# A nanobody against a winged helix DNA-binding domain-containing protein from Pseudonocardiaceae

Target: MSTAPRAVERPDDIPFQSMTELVGQWLAVRLRTFTSERPDPTDLLTELAFGSRIAREAMSGRWCVIAELLCTGAATSWTQLAAAMGVTPAAARDGFHQWLTNQRDLRRDTGTIGLSDEAATELDRLAGAVAW

Starting nanobody, numbered sequentially along the chain: QVQLVESGGGLVQAGGSLTLSCVASGRTFSIKVMGWFRQAPGKEREFVAAINFLVGRTNYADSVKGRFTISRDDAKNTVYLQMNSLKPEETAVYYCAAQTIGILTSNEKMYDYWGQGTQVTVSS

Structure prediction before any mutation:
Amino acid sequence: MSTAPRAVERPDDIPFQSMTELVGQWLAVRLRTFTSERPDPTDLLTELAFGSRIAREAMSGRWCVIAELLCTGAATSWTQLAAAMGVTPAAARDGFHQWLTNQRDLRRDTGTIGLSDEAATELDRLAGAVAW
Amino acid sequence: QVQLVESGGGLVQAGGSLTLSCVASGRTFSIKVMGWFRQAPGKEREFVAAINFLVGRTNYADSVKGRFTISRDDAKNTVYLQMNSLKPEETAVYYCAAQTIGILTSNEKMYDYWGQGTQVTVSS
Repeated sequence: MSTAPRAVERPDDIPFQSMTELVGQWLAVRLRTFTSERPDPTDLLTELAFGSRIAREAMSGRWCVIAELLCTGAATSWTQLAAAMGVTPAAARDGFHQWLTNQRDLRRDTGTIGLSDEAATELDRLAGAVAW
Repeated sequence: QVQLVESGGGLVQAGGSLTLSCVASGRTFSIKVMGWFRQAPGKEREFVAAINFLVGRTNYADSVKGRFTISRDDAKNTVYLQMNSLKPEETAVYYCAAQTIGILTSNEKMYDYWGQGTQVTVSS
């Protein structure tokens, strides 16, 4: 029996964990595949799954970073935020509003995670106060 | 649902120390930030400190920096507030708060779950 964790076949099979933990696990498997003359196909699939999960989490995590910038008053304009994201100001602002909607739905559906109506309303107010 | 229970409050002399703790129970896997607020009689509730569970990053009110330390038990959803060099004006009910989003902030509207509070009294 292998002493290693069972191979991960899909990003959704990876249990919830921090980005730091995800990157650490990806790096561990990447070091095995990168240094091997004949990488185990199971390791290659695991690397692919972790890499795909990391990309998804990094993209969704941008909205939490924007929320923090709004809450601290560090956000000066949607042009500034959009430049950091590599998108247009309209895409950044529209994406943030869609994220707020999704987080309210998540709270309604789960009762525990996501944003309360109060938190979402406050973030919407802060976002509306930021210049283009 | 998430429940927060504070403990460790009480009477202490000015210049003294006190440690508060807050234990989260229920669906605690979703908690990403925990923090402390306080409310003195006749005053608005104010931010004290918060900690992000992911990397242990902390945020403190300017009035407590260097004297208070927020920390987390790595094995549990428990946070501690070590309060040193206490002043009489820090007499207040201290509230534990938690959120599931991961925004390390002093804005109380971002915190979804609140404890019932523990009294800290600092005598002169």

Every structure and binding effect here is a computed estimate, and none has been measured.

## CDR3 and CDR1

Q: Is the nanobody a worse binder after M110H?

A: Yes, it is predicted to bind far worse. In CDR3, M110 rests against target C71, A119, E122 and L123. With histidine, no reliable complex emerges. A rigid, polar ring probably suits this largely nonpolar patch poorly. The starting design remains the parent sequence.

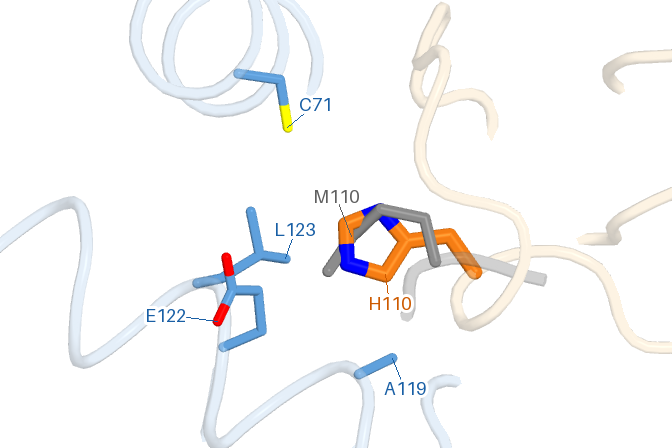
M110H beside target C71, A119, E122 and L123, with the old side chain gray, the new one orange and target residues blue. Only one of the repeated predictions is pictured each time, with dashes for its possible hydrogen bonds; a bond that most other predictions lack is treated as absent in the text.

Q: Would you expect T100S to loosen the binder's hold?

A: No, the modelled hold is about the same. Serine keeps this CDR3 position's hydrogen bonds to target R107 and the backbone of target T112 and G114, losing only the packing on target I113. Threonine's methyl group seems dispensable. The parent sequence stays.

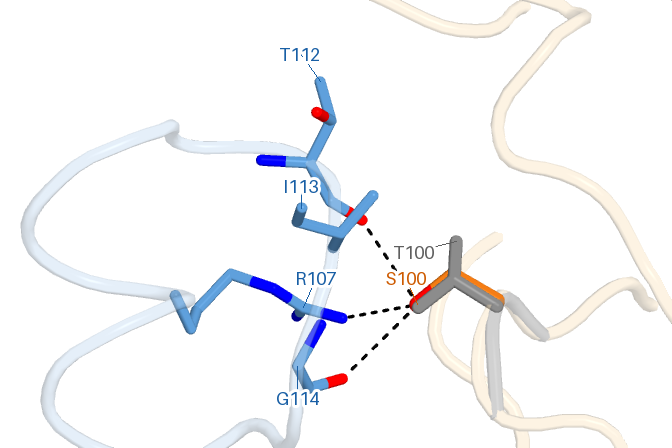
T100S with target R107, T112, I113 and G114.

Q: Does K32R improve or worsen binding?

A: Neither; it looks neutral in the prediction. In CDR1, lysine only grazes target F16, whereas arginine lies against it. The closer contact brings no evident gain, and the edit is set aside.

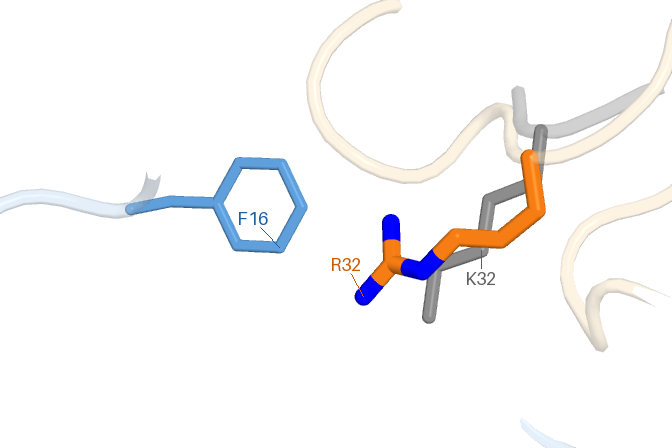
K32R next to target F16.

Q: In short, what is the expected effect of D112M?

A: It is expected to have little effect. Binder D112, in CDR3, forms a salt bridge with target R107 and a hydrogen bond to target S116. Methionine replaces both with packing on that arginine. Binder T100 loses its hydrogen bonds to target R107 and T112, while binder Y113 gains one to the arginine. These changes may roughly cancel, and the edit is not kept.

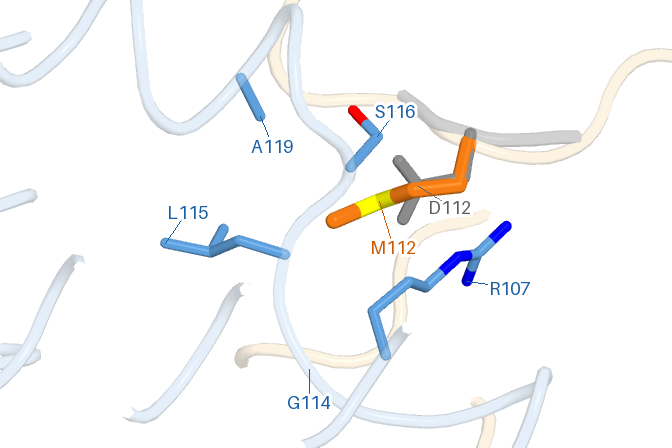
D112M among target R107, G114, L115, S116 and A119.

Q: Does T100S/I101V compromise recognition of the target?

A: No, predicted recognition improves. Serine again keeps its hydrogen bonds, and valine touches the same target residues as isoleucine: W99, G114 and L115. Binder I103 gains contact with target C64, while binder D112 loses its bond to target S116. Since T100S alone is neutral, the smaller valine may help CDR3 settle, though it is never tested alone. This candidate becomes the parent sequence.

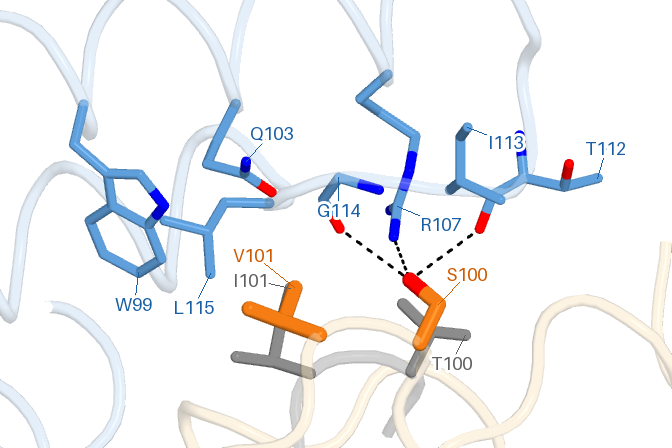
T100S/I101V with target W99, R107, I113, G114 and L115.

Q: Is the binder worse after L104Y than the parent sequence is?

A: Yes, it is predicted to bind worse. The backbone of L104, in CDR3, hydrogen-bonds to target E68. Tyrosine packs against that glutamate without the bond, and binder I103 loses contact with target C64 and E68. The bulky ring may displace this stretch of loop. The edit is dropped.

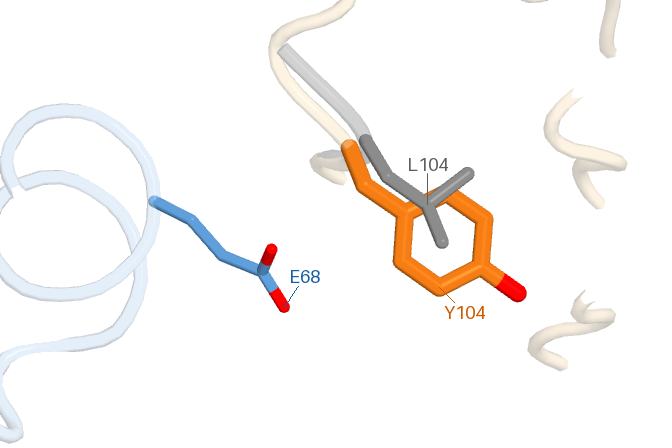
L104Y beside target E68.

Q: Would you expect I103A/Y113Q to loosen the hold?

A: Yes, the modelled hold loosens greatly. In the parent's CDR3, I103 covers target C64, A67 and E68, and Y113 hydrogen-bonds to the backbone of target T112. The candidate yields no trustworthy pose and is discarded. Alanine removes much nonpolar surface, a plausible cause, but the two edits' effects cannot be separated here.

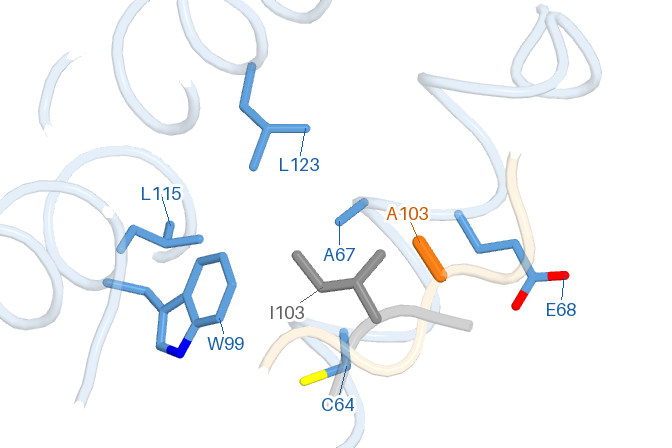
I103A near target C64, A67, E68 and W99.

## The target's N-terminal stretch

Q: Can you tell whether L54I improves or worsens binding?

A: Neither; the prediction hardly moves. In CDR2, L54 packs against target S18 and shares a backbone hydrogen bond with target M19. Isoleucine only brushes S18, so those contacts seem to add little. Leucine stays.

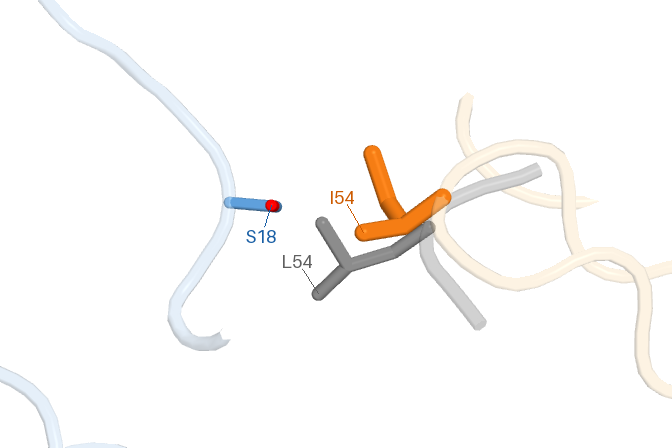
L54I beside target S18, with the old binder laid onto the new pose.

Q: Briefly, what should K32I do to binding?

A: It is expected to make little difference. Binder K32, which in this parent sequence packs on target F16, gives way to an isoleucine with no lasting target contact. Binder D112 regains its bond to target S116, and binder I103 loses target C64. Lysine's contact appears expendable, but the edit gains nothing and is left out.

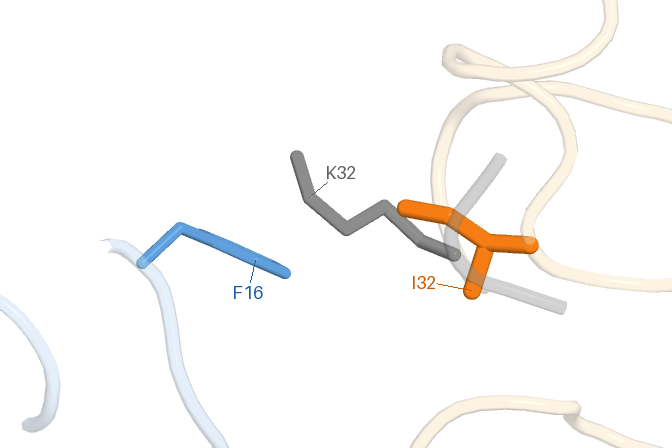
K32I near target F16.

## CDR3 and the target's C-terminal loop and helix

Q: Does Y113N compromise recognition?

A: No, predicted recognition is essentially unaffected. Binder Y113's hydrogen bond to the backbone of target T112 disappears, and asparagine finds no stable partner. This tolerance suggests that I103A is the likelier culprit in I103A/Y113Q, although glutamine may behave differently. Tyrosine stays.

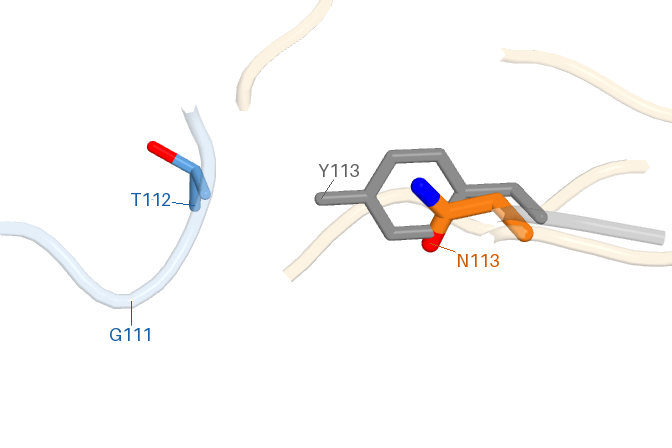
Y113N near target G111 and T112.

Q: Is the nanobody a worse binder after V101Y/K109H?

A: Yes, it is predicted to bind far worse. In the parent sequence, V101 nestles against target W99, G114 and L115, while K109 packs on target E118 and E122 and forms a salt bridge with the latter. No dependable complex is found for the candidate. Tyrosine may be too large, and mostly neutral histidine may forfeit the charge pairing. Either could be responsible, and neither is kept.

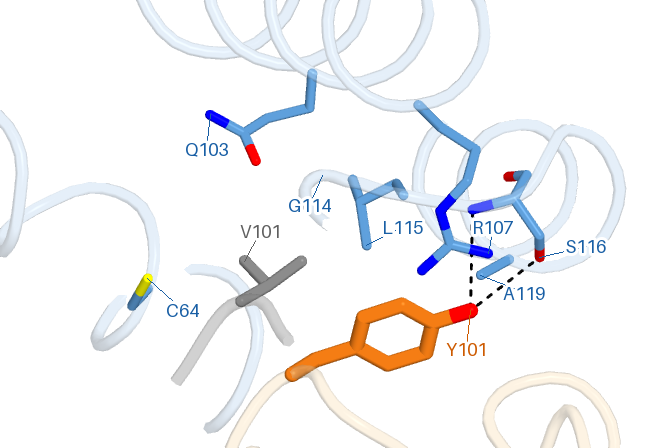
V101Y among target C64, Q103, R107, G114 and L115.

Q: Would you expect N107M to loosen the hold?

A: No, the modelled hold tightens. In the parent sequence, binder N107 just skims target C71, E122 and L126, whereas methionine packs against all three. Its longer, nonpolar chain probably fills the space better. This apparently outweighs losing binder R27's contact with target T112, binder S100's bond to target R107 and binder I103's contact with target E68. The edit joins the parent sequence.

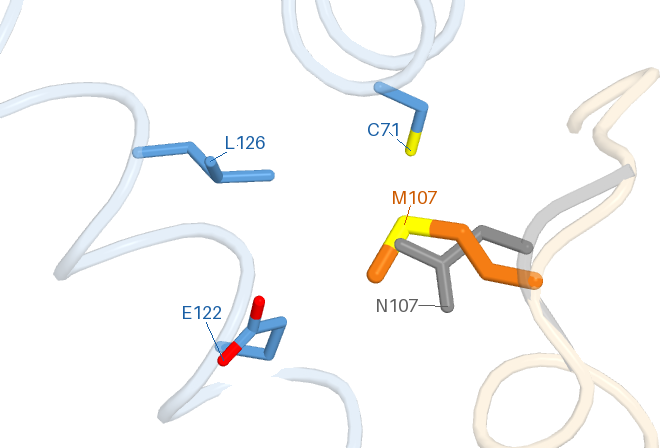
N107M against target C71, E122 and L126.

Q: Does M110L improve or worsen binding?

A: It worsens predicted binding. Leucine keeps methionine's contacts with target A119 and L123 but loses target E122. Binder R27 and S100 recover their lost contacts, without making up the difference. Taken with M110H, this suggests the site wants an unbranched, flexible chain as well as a nonpolar one. Methionine stays.

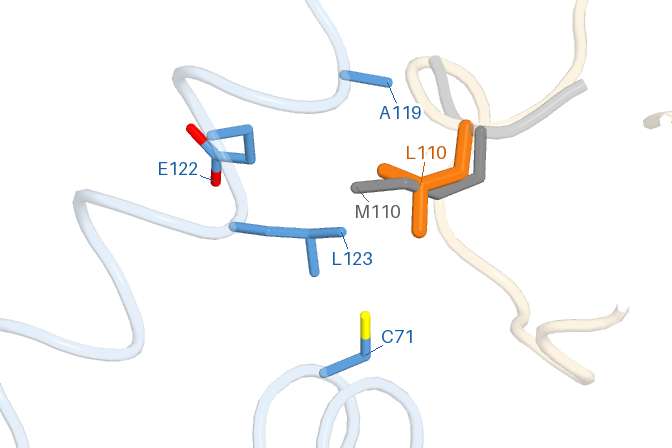
M110L with target C71, A119, E122 and L123.

## Charged positions across the loops

Q: What is the expected effect of R57P?

A: It is expected to diminish binding. Binder R57, in CDR2, forms a salt bridge with target E68, while proline makes no persistent contact. Binder I103 and L104 pick up contacts with that glutamate, apparently too little to compensate. Proline may also strain the loop. The edit is rejected.

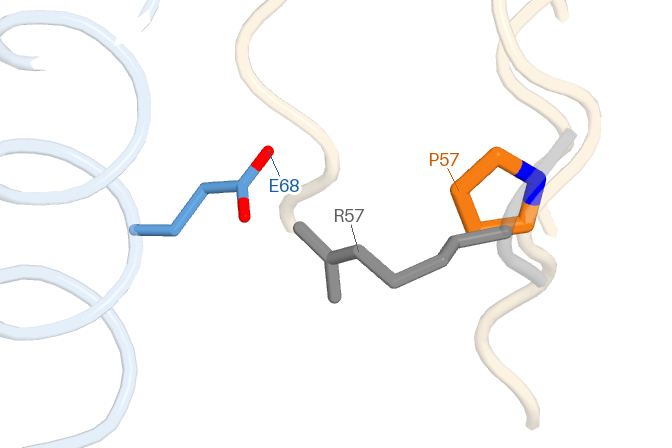
R57P near target E68.

Q: Does D112N compromise recognition?

A: Yes, predicted recognition suffers badly. Asparagine trades the salt bridge with target R107 for packing on it and a hydrogen bond to the backbone of target T112. Binder I103 gains target E68 but loses target C64. Lost charge cannot be the whole explanation, since D112M is tolerated in the starting design. The bridge may matter more in this parent sequence, or methionine may compensate where asparagine cannot. Aspartate stays.

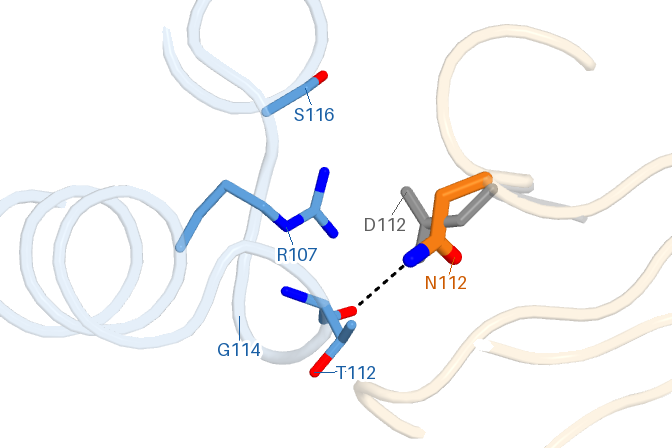
D112N with target R107, T112, G114 and S116.

Q: Is the binder worse after K32R than the current parent sequence is?

A: No, it is predicted to bind better, and the edit is kept. Lysine and arginine both pack on target F16, so the contacts do not explain the gain. Arginine's flat, charged end can suit an aromatic ring, but the same edit is neutral in the starting design, so any advantage seems to depend on the surrounding sequence.

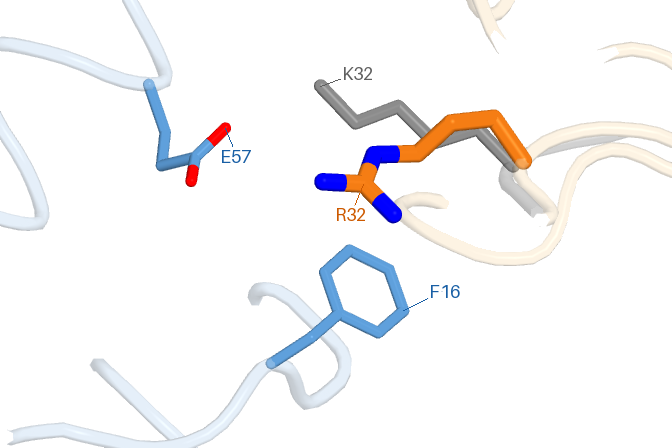
K32R with target F16 and E57.

## The whole interface

The best design carries K32R/T100S/I101V/N107M. It is predicted to bind far better than the starting design, with moderate confidence in the modelled interface.

Final nanobody: QVQLVESGGGLVQAGGSLTLSCVASGRTFSIRVMGWFRQAPGKEREFVAAINFLVGRTNYADSVKGRFTISRDDAKNTVYLQMNSLKPEETAVYYCAAQSVGILTSMEKMYDYWGQGTQVTVSS

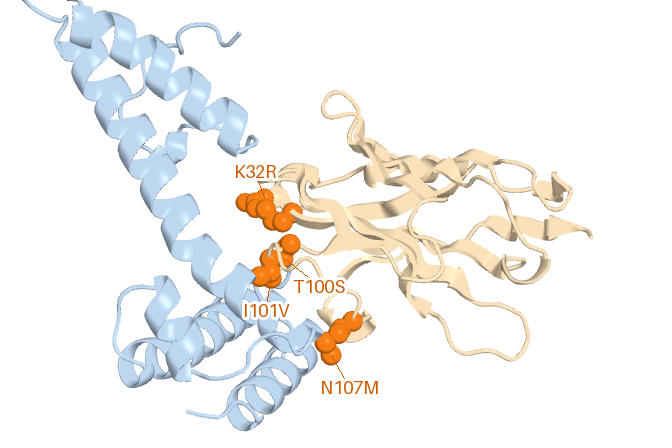
The final complex, with the target pale blue, the binder pale orange and side chains that differ from the start as orange spheres.

The predictions favor well-fitted nonpolar side chains in CDR3. Methionines at binder positions 107 and 110 cover the patch formed by target C71, A119, E122, L123 and L126. A compact valine at 101, tested alongside serine at 100, suits target W99, G114 and L115, and isoleucine at 103 probably matters against target C64 and A67.

They also favor keeping complementary charges: binder R57 with target E68, binder D112 with target R107 and, less certainly, binder K109 with target E122. Arginine at binder position 32, beside target F16, helps in the final sequence, while binder positions 54, 100 and 113 tolerate the substitutions tried.

The predictions argue against histidine or leucine at binder position 110, tyrosine at 104, proline at 57 and asparagine at 112, and against the pairs I103A/Y113Q and V101Y/K109H.